# Designing a minibinder for a Pelagicoccus TonB C-terminal domain-containing protein

Target sequence: MNKTITVLAIYTLAITGCKTTDRPKNDEGYETPNPMLKDRPSELKDVDIKPTIIRTGDPKLPIEFQGEINAVVSLIVTREGRPLKPHIDKTNYPEYNSLVLAFVDTFEFNSAKHDGNSVAVWVPVPIILSN

Starting binder sequence: MSPAEELRAYGIEVYIVQRGRRKRVMSFAGDFFESVDVDDDEAVEQFLRRFRRVAKRMKGDPEEMVRLLREFIEEVKASR

In silico complex, binder last:
């Protein structure tokens, strides 16, 4: 039984966990549209309504695991509220990165809004997993 | 400047993580990757003690770093 699936809509509380200048790029510093993205994703500081997590799936943490994973996953929350291009920014358990990324892939979000429209946005998602 | 912004200038990132009705602060600083329940006073003191050991090896004033992290934790605790 996973008693500590910590689902966090905690983004940014004034902090700078997502660097505005340090997001992953698809090519030599010049972005081409991804077919899954109609426009370049926004930065969190630029949206009116930040995304929130609606639900998550099962992290599939092995029952014998006795530690506590602390990680931050940066990802795009799409206009449809799905994760895109997740990557581990920071972790204390790099050997569990595949598990953390698979877990994040199950997430459903309320999308970000700007001027009444859903927009894609880069988000740092803190993850804590323990049994 | 807020405590979180001042901490970031030292290379210390902090996040708030909600776990049910309780909040945790997660901090990343060098090889320090830990979180703590803001309402568990003993755990907070132990967390700050471990953080101080790492802060002493970082560039800057470790006592200021500890003060800022404590202040951030207290802001989170009070925001409930």
């Amino acid at each position: 039984m996973n008693k500590t699936i910590t689902v966090l809509a905690i983004y940014t509380l004034a902090i700078t966990g997502c660097k505005t200048t340090d997001r992953p790029k698809n090519d030599e510093g010049y972005e081409t549209p991804n077919p899954m993205l109609k426009d370049r994703p926004s930065e969190l500081k630029d949206v009116d309504i930040k995304p929130t997590i609606i639900r998550t799936g099962d992290p599939k943490l092995p029952i014998e695991f006795q530690g506590e994973i602390n990680a931050v996953v940066s990802l795009i929350v799409t206009r449809e509220g799905r994760p895109l291009k997740p990557h581990i920014d920071k972790t204390n358990y790099p050997e569990y990165n595949s598990l953390v990324l698979a877990f994040v892939d199950t997430f459903e979000f309320n999308s970000a809004k700007h001027d009444g429209n859903s927009v894609a946005v880069w988000v740092p998602v803190p993850i804590i997993l323990s049994n | 400047m807020s405590p979180a912004e001042e901490l970031r200038a030292y290379g210390i990132e902090v996040y708030i993580v909600q776990r049910g009705r309780r909040k945790r602060v997660m901090s990343f600083a060098g090889d320090f990757f830990e979180s703590v329940d803001v309402d568990d006073d003993e755990a907070v003191e132990q967390f700050l003690r471990r953080f101080r050991r790492v802060a002493k090896r970082m560039k800057g004033d470790p006592e200021e770093m500890v003060r800022l992290l404590r202040e951030f934790i207290e802001e989170v605790k009070a925001s409930r």

All structures and binding effects here are computed predictions, and however plausible, none has been measured.

## The binder's three strands

What does isoleucine do in place of Phe33, a residue on the binder's third strand that rests against the target's Thr91 and Asn92? It comes out ahead in the prediction and enters the parent sequence, the best design so far, on which each round builds. Ile33 meets the target's Asn70, Lys90 and Thr91, so a compact, branched side chain may fit better than a ring. Elsewhere, binder Arg24 gains contact with target Ile128, while binder Glu13 loses its salt bridge to target Lys90.

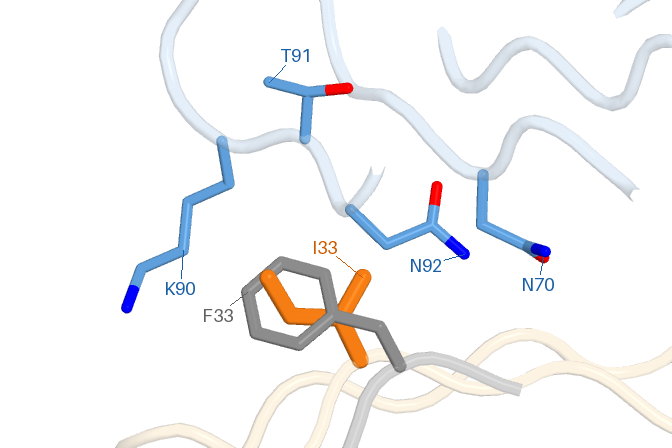
Isoleucine in place of binder Phe33, near target Asn70, Lys90, Thr91 and Asn92, with the old side chain gray, the new one orange and the target blue. These views use one predicted model apiece and draw its polar contacts as dashes; a bond that most other predictions lack is treated as absent in the text.

What about tyrosine in place of Val17, tryptophan in place of Arg19, methionine in place of Phe28 and asparagine in place of Ile33? The originals cover target residues including Val7, Val72, Lys90, Pro126 and Ile128. The predicted loss is large, and no reliable binding position emerges. Crowding on the first strand or lost hydrophobic contact at 33 could be responsible.

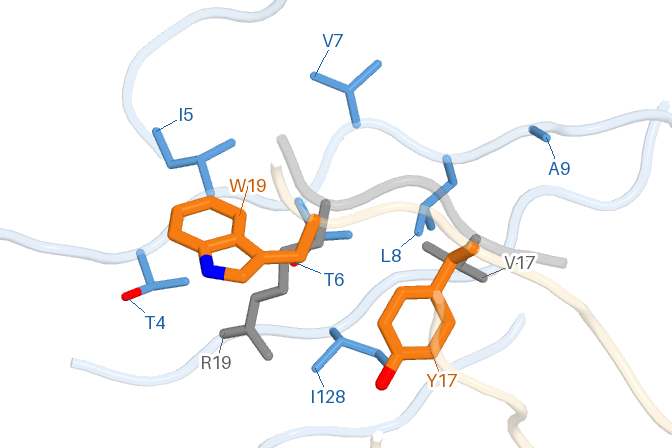
Tyrosine in place of binder Val17 and tryptophan in place of Arg19, near target Thr6, Val7, Leu8 and Ile128.

Does the binder respond to serine in place of Ala4, methionine in place of Arg8, phenylalanine in place of Ile16 and methionine in place of Arg24? The first three originals only graze the target, whereas Arg24 forms a salt bridge with its Glu68. The prediction stays about level, and the parent stands. Met8, Phe16 and Met24 lie against target Lys19, Ile10 and Ile128 respectively, so new packing may offset the missing bridge.

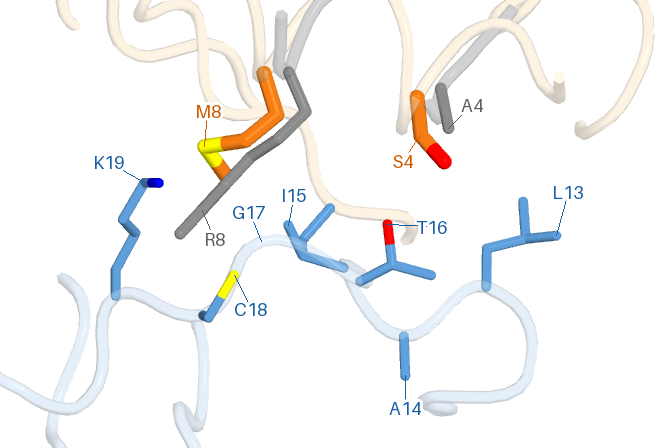
Methionine in place of binder Arg8 and serine in place of Ala4, beside target Leu13 through Lys19.

How does it fare with phenylalanine in place of Val17, tyrosine in place of Gln18, leucine in place of Met26 and arginine in place of Ser35? Val17 and Met26 share the target's Pro126 and Ile128, Gln18 pairs with the backbone of its Leu8, and Ser35 hydrogen-bonds to its Glu68 and Asn70. This variant falls far behind in the prediction, with no dependable placement. Added bulk at 17 or 35 is a possible cause.

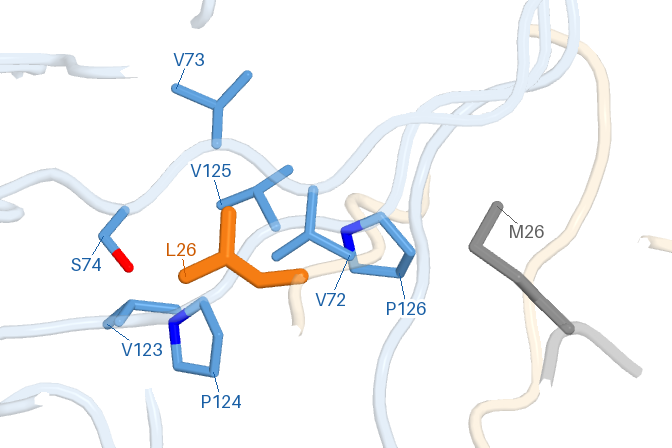
Leucine in place of binder Met26, overlaid on the parent's pose, with target Val72, Pro124 and Pro126.

What follows from glycine in place of Arg8, glutamate in place of Ala9, threonine in place of Arg19 and methionine in place of Phe28? The helix residues 8 and 9 make little or no contact, Arg19 meets target Val7 and Ser130, and Phe28 meets target Val72 and Lys90. The result is a predicted gain, and all four mutations are kept. Thr19 touches target Ile5 and hydrogen-bonds to the backbone of Thr6, while Met28 adds target Ala71. Either could help, but neither is tested alone.

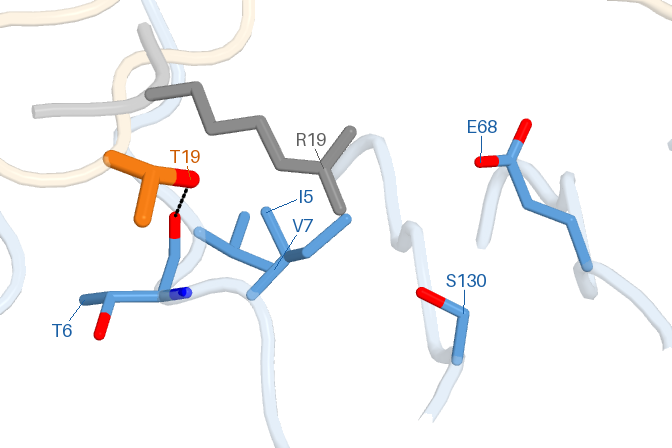
Threonine in place of binder Arg19, with target Ile5, Thr6, Val7 and Ser130.

## The first helix and neighboring strands

What happens with serine in place of Ala4, glutamine in place of Glu13, asparagine in place of Val14 and leucine in place of Ile33? The first three originals lie along target residues 12 to 15, and Ile33 sits against target Asn70, Thr91 and Asn92. A large predicted loss follows, leaving the complex uncertain. Asparagine favors strands less than valine does, which may weaken the binder's sheet.

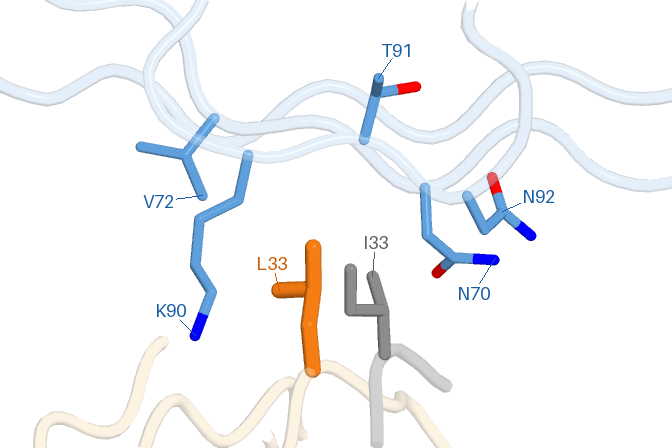
Leucine in place of binder Ile33, with target Asn70, Lys90, Thr91 and Asn92.

What comes of isoleucine in place of Leu7, aspartate in place of Glu13, glutamate in place of Thr19 and proline in place of Arg24? Leu7 has no lasting contact, while the others reach the target's Ile15, Ile5, Thr6, Glu68 and Ile128. The design comes out far behind in the prediction and cannot be placed reliably. Proline is a suspect because it lacks the backbone hydrogen that strands use for pairing.

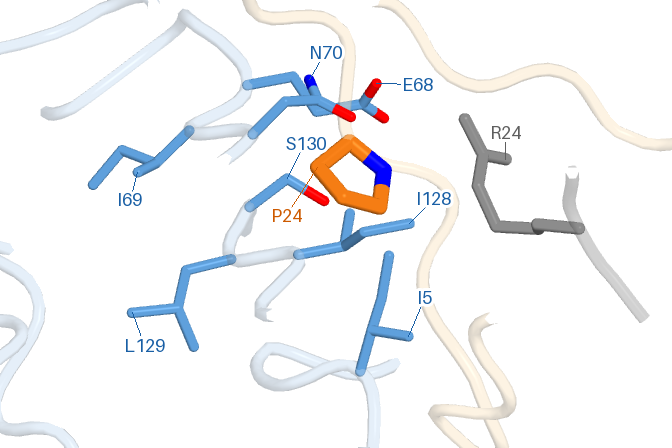
Proline in place of binder Arg24, overlaid on the parent's pose, with target Glu68 and Ile128.

## Positions 35 and 19 and their surroundings

What does tyrosine alone do in place of Ser35, which hydrogen-bonds to the target's Glu68 and Asn70? It brings a large predicted loss, and the model finds no convincing arrangement. Both residues carry a hydroxyl, but tyrosine holds it beyond a bulky ring, probably too far out for this site.

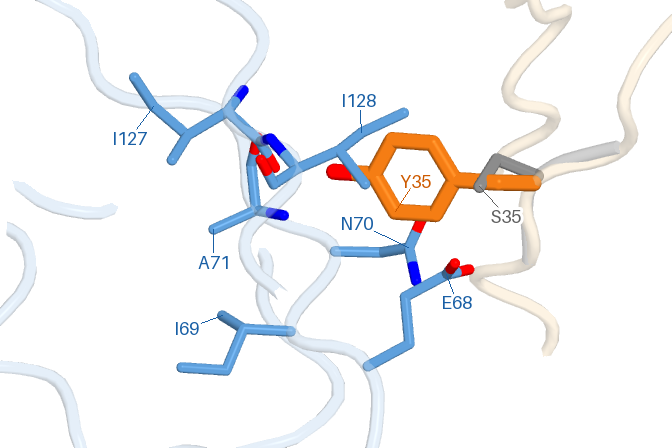
Tyrosine in place of binder Ser35, overlaid on the parent's pose, with target Glu68, Asn70 and Ile128.

And tyrosine in place of Thr19, which touches the target's Ile5 and Thr6? The prediction hardly moves, so threonine stays. Tyr19 lies against target Val7 instead, apparently trading one useful contact for another at a site with room for a ring.

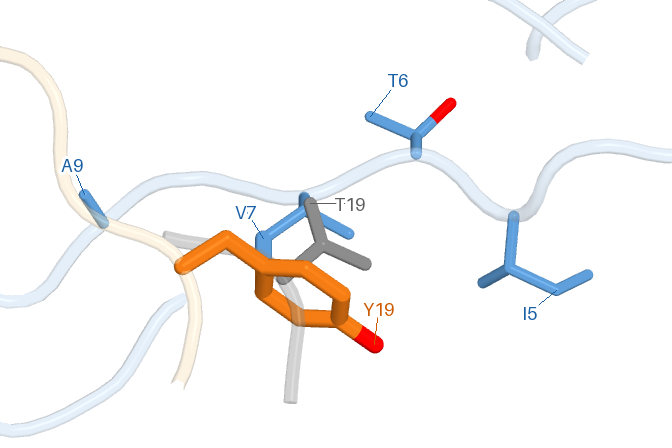
Tyrosine in place of binder Thr19, with target Ile5, Thr6, Val7 and Ala9.

How about methionine in place of Leu7, leucine in place of Ile16, leucine in place of Ile33 and arginine in place of Glu34? Ile16 meets target Ile10 and Ile33 meets target Asn70, Thr91 and Asn92, while the other two contribute little or no contact. The predicted loss is large, with no trustworthy binding position. Leucine at 33 again accompanies a loss, hinting that branching matters, though it is never tried alone.

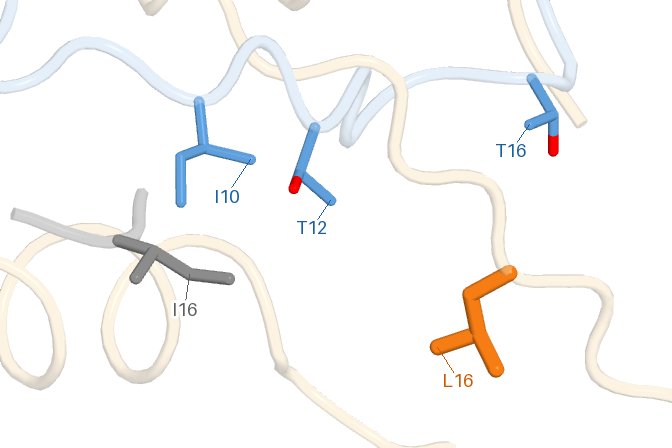
Leucine in place of binder Ile16, overlaid on the parent's pose, with target Ile10, Thr12 and Thr16.

What results from asparagine in place of Met1, arginine in place of Gln18, asparagine in place of Ser35 and valine in place of Phe72? Binder Met1 and Phe72 have no stable target contact, Gln18 touches target Leu8, and Ser35 bonds to target Glu68 and Asn70. The variant lands far behind in the prediction. Asn35 keeps both partners, but Arg18 only brushes the target and binder Thr19 loses target Ile5. These changes hardly explain so large a drop, and shrinking Phe72 may disturb the binder's own fold.

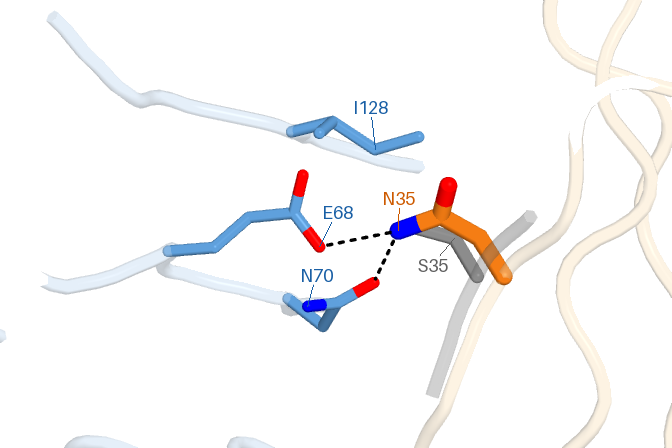
Asparagine in place of binder Ser35, with target Glu68, Asn70 and Ile128.

## The face toward target Val72 and Lys90

What is the effect of valine in place of Met28, which spans the target's Ala71, Val72 and Lys90? Valine comes out ahead in the prediction and joins the parent sequence. It touches only Lys90, but binder Ile33 now reaches target Ala71 and Lys90, and binder Ser35 adds a backbone hydrogen bond to target Asn70. The shorter side chain may let the third strand settle closer.

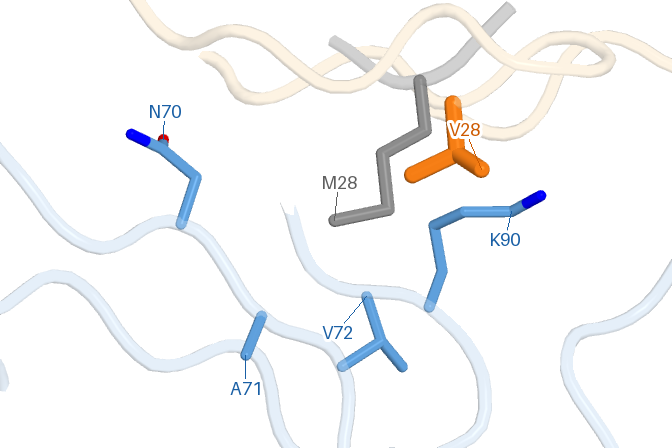
Valine in place of binder Met28, with target Asn70, Ala71, Val72 and Lys90.

What about phenylalanine in place of Tyr15, whose ring lies on the target's Val72, Pro124 and Pro126? There is no clear predicted change, and tyrosine remains. The binder shifts, but Phe15 keeps those partners and adds target Thr12, suggesting that the ring matters more than the hydroxyl.

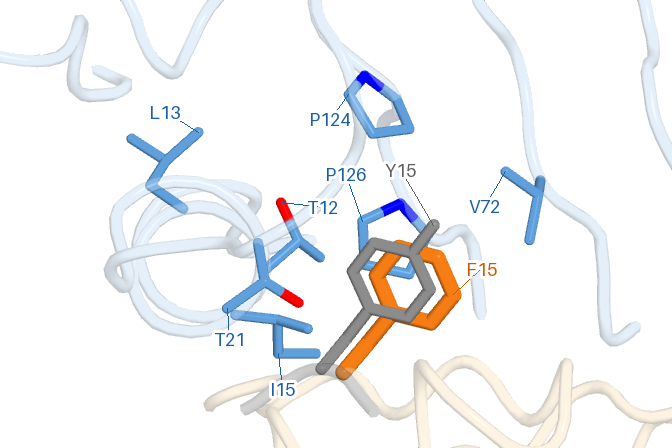
Phenylalanine in place of binder Tyr15, with target Thr12, Val72, Pro124 and Pro126.

## The helices and the sheet

Does charge matter with arginine in place of Glu6, a first-helix residue with no lasting target contact? The prediction is essentially unchanged, and the mutation is dropped. Arg6 also stays clear of the target, which probably explains the indifference.

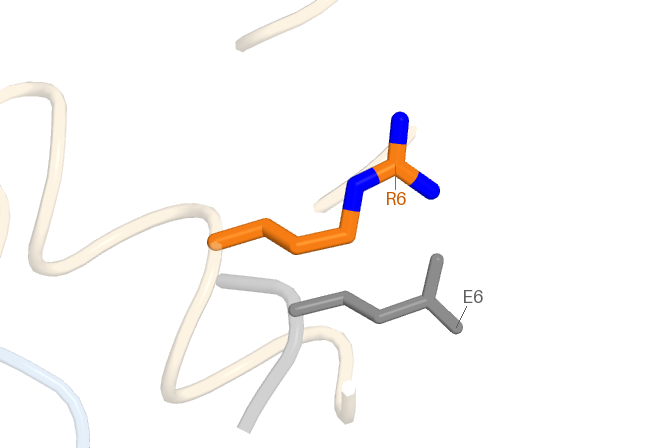
Arginine in place of binder Glu6, with no target residue close enough to draw.

What happens with tryptophan in place of Tyr15, isoleucine in place of Thr19, valine in place of Met26 and leucine in place of Val28? Together, the originals cover the target's Val7, Asn70, Val72, Lys90, Pro124, Pro126 and Ile128. The prediction puts this design far behind, without a settled placement. All four replacements are hydrophobic, so shape seems to count as well as oiliness.

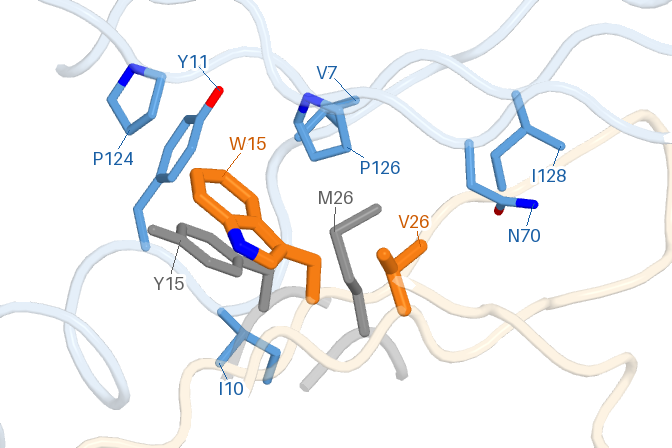
Tryptophan in place of binder Tyr15 and valine in place of Met26, with target Asn70, Pro124, Pro126 and Ile128.

How does the binder take tryptophan in place of Gly8, tyrosine in place of Val14, tyrosine in place of Gln18 and threonine in place of Ser35? Gly8 and Val14 skim the target, Gln18 meets its Ile10, and Ser35 bonds to its Asn70. The outcome is a large predicted loss. The binder moves, with Trp8 on target Leu13 and Tyr18 on target Ala9, and Thr35 keeps a hydrogen bond to Asn70 but loses the backbone one. The added rings may push the sheet out of position.

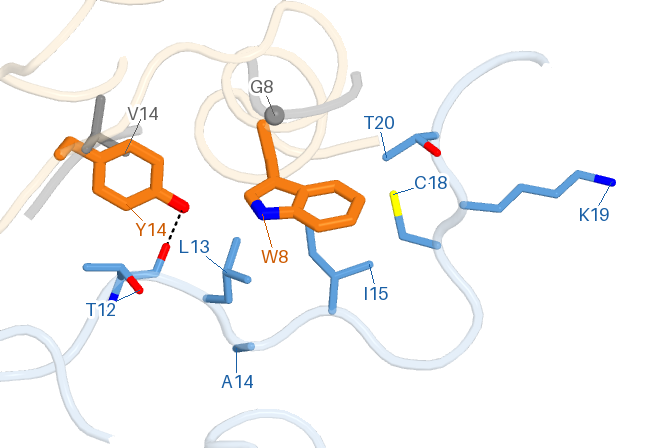
Tryptophan in place of binder Gly8 and tyrosine in place of Val14, beside target Thr12, Leu13, Ala14 and Ile15.

What of asparagine alone in place of Gly8, which brushes the target's Thr16, Cys18 and Lys19? The two are about even in the prediction, so glycine stays. Asn8 only grazes target Ile15, probably too lightly to matter.

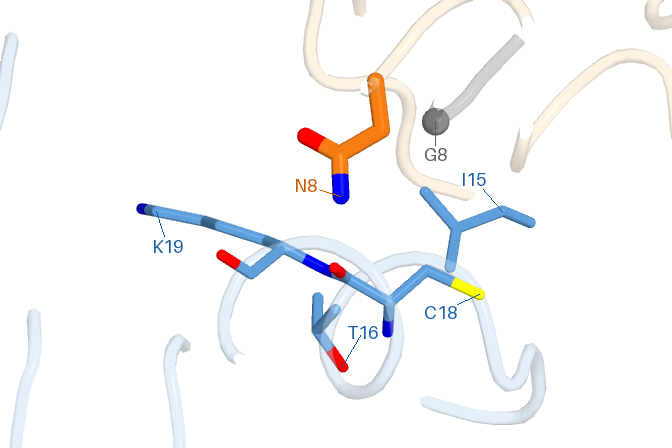
Asparagine in place of binder Gly8, with target Ile15, Thr16, Cys18 and Lys19.

What comes of arginine in place of Glu5, lysine in place of Tyr15, lysine in place of Thr19 and histidine in place of Ser35? The originals touch, in order, the target's Ile15, its Val72 and nearby prolines, its Val7 and its Asn70. A large predicted loss results, and the binding position is unresolved. A charge on the hydrophobic patch or a ring at 35 could each be costly.

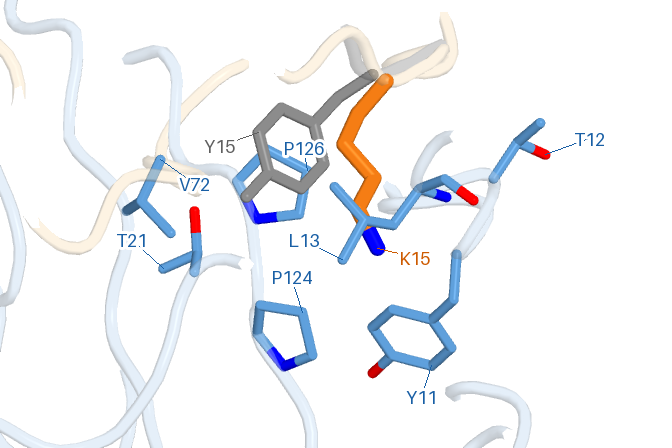
Lysine in place of binder Tyr15, overlaid on the parent's pose, with target Val72, Pro124 and Pro126.

Does anything change with leucine in place of Lys56, a second-helix residue with no persistent target contact? The prediction holds about steady, and lysine is retained. Leu56 also lies off the interface, and a new contact between binder Val14 and target Ala14 brings no evident benefit.

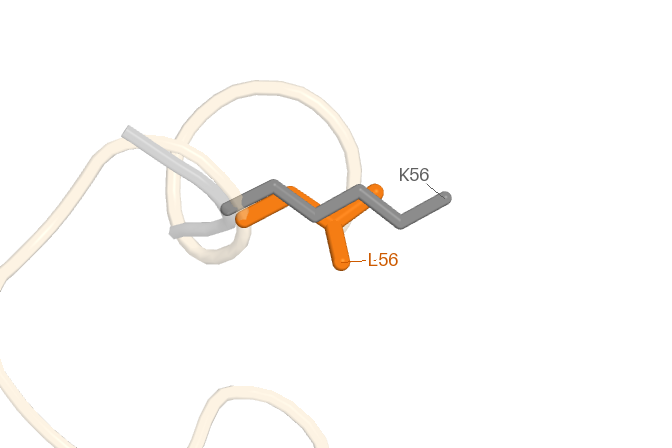
Leucine in place of binder Lys56, with no target residue close enough to draw.

## What the target asks of a binder

The best design carries glycine in place of Arg8, glutamate in place of Ala9, threonine in place of Arg19, valine in place of Phe28 and isoleucine in place of Phe33. It comes out far ahead of the start in the prediction, with a confidently modelled interface.

Final binder sequence: MSPAEELGEYGIEVYIVQTGRRKRVMSVAGDFIESVDVDDDEAVEQFLRRFRRVAKRMKGDPEEMVRLLREFIEEVKASR

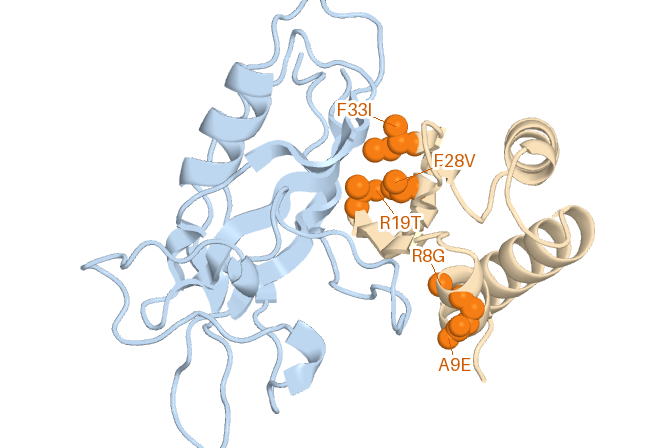
The final complex, with the target pale blue, the binder pale orange and the side chains that differ from the start as orange spheres.

The predictions favor a binder sheet whose side chains fit the target's strands closely. An aromatic ring, tyrosine or phenylalanine, suits binder position 15 over target Val72, Pro124 and Pro126. Binder Val17 and Met26 cover target Pro126 and Ile128 and are replaced only in losing combinations. Compact, branched Val28 and Ile33 suit the surface around target Lys90, and small, polar Ser35 suits target Asn70. Binder Arg24 pairs with target Glu68, though that bridge appears replaceable, and position 19 accepts threonine or tyrosine.

The clearest thing to avoid is a bulky ring at 35. Mutation groups also warn, less directly, against aromatics at 17, lysine at 15, proline at 24 and leucine or asparagine at 33. Single changes at helix positions 6, 8 and 56 offer no predicted gain.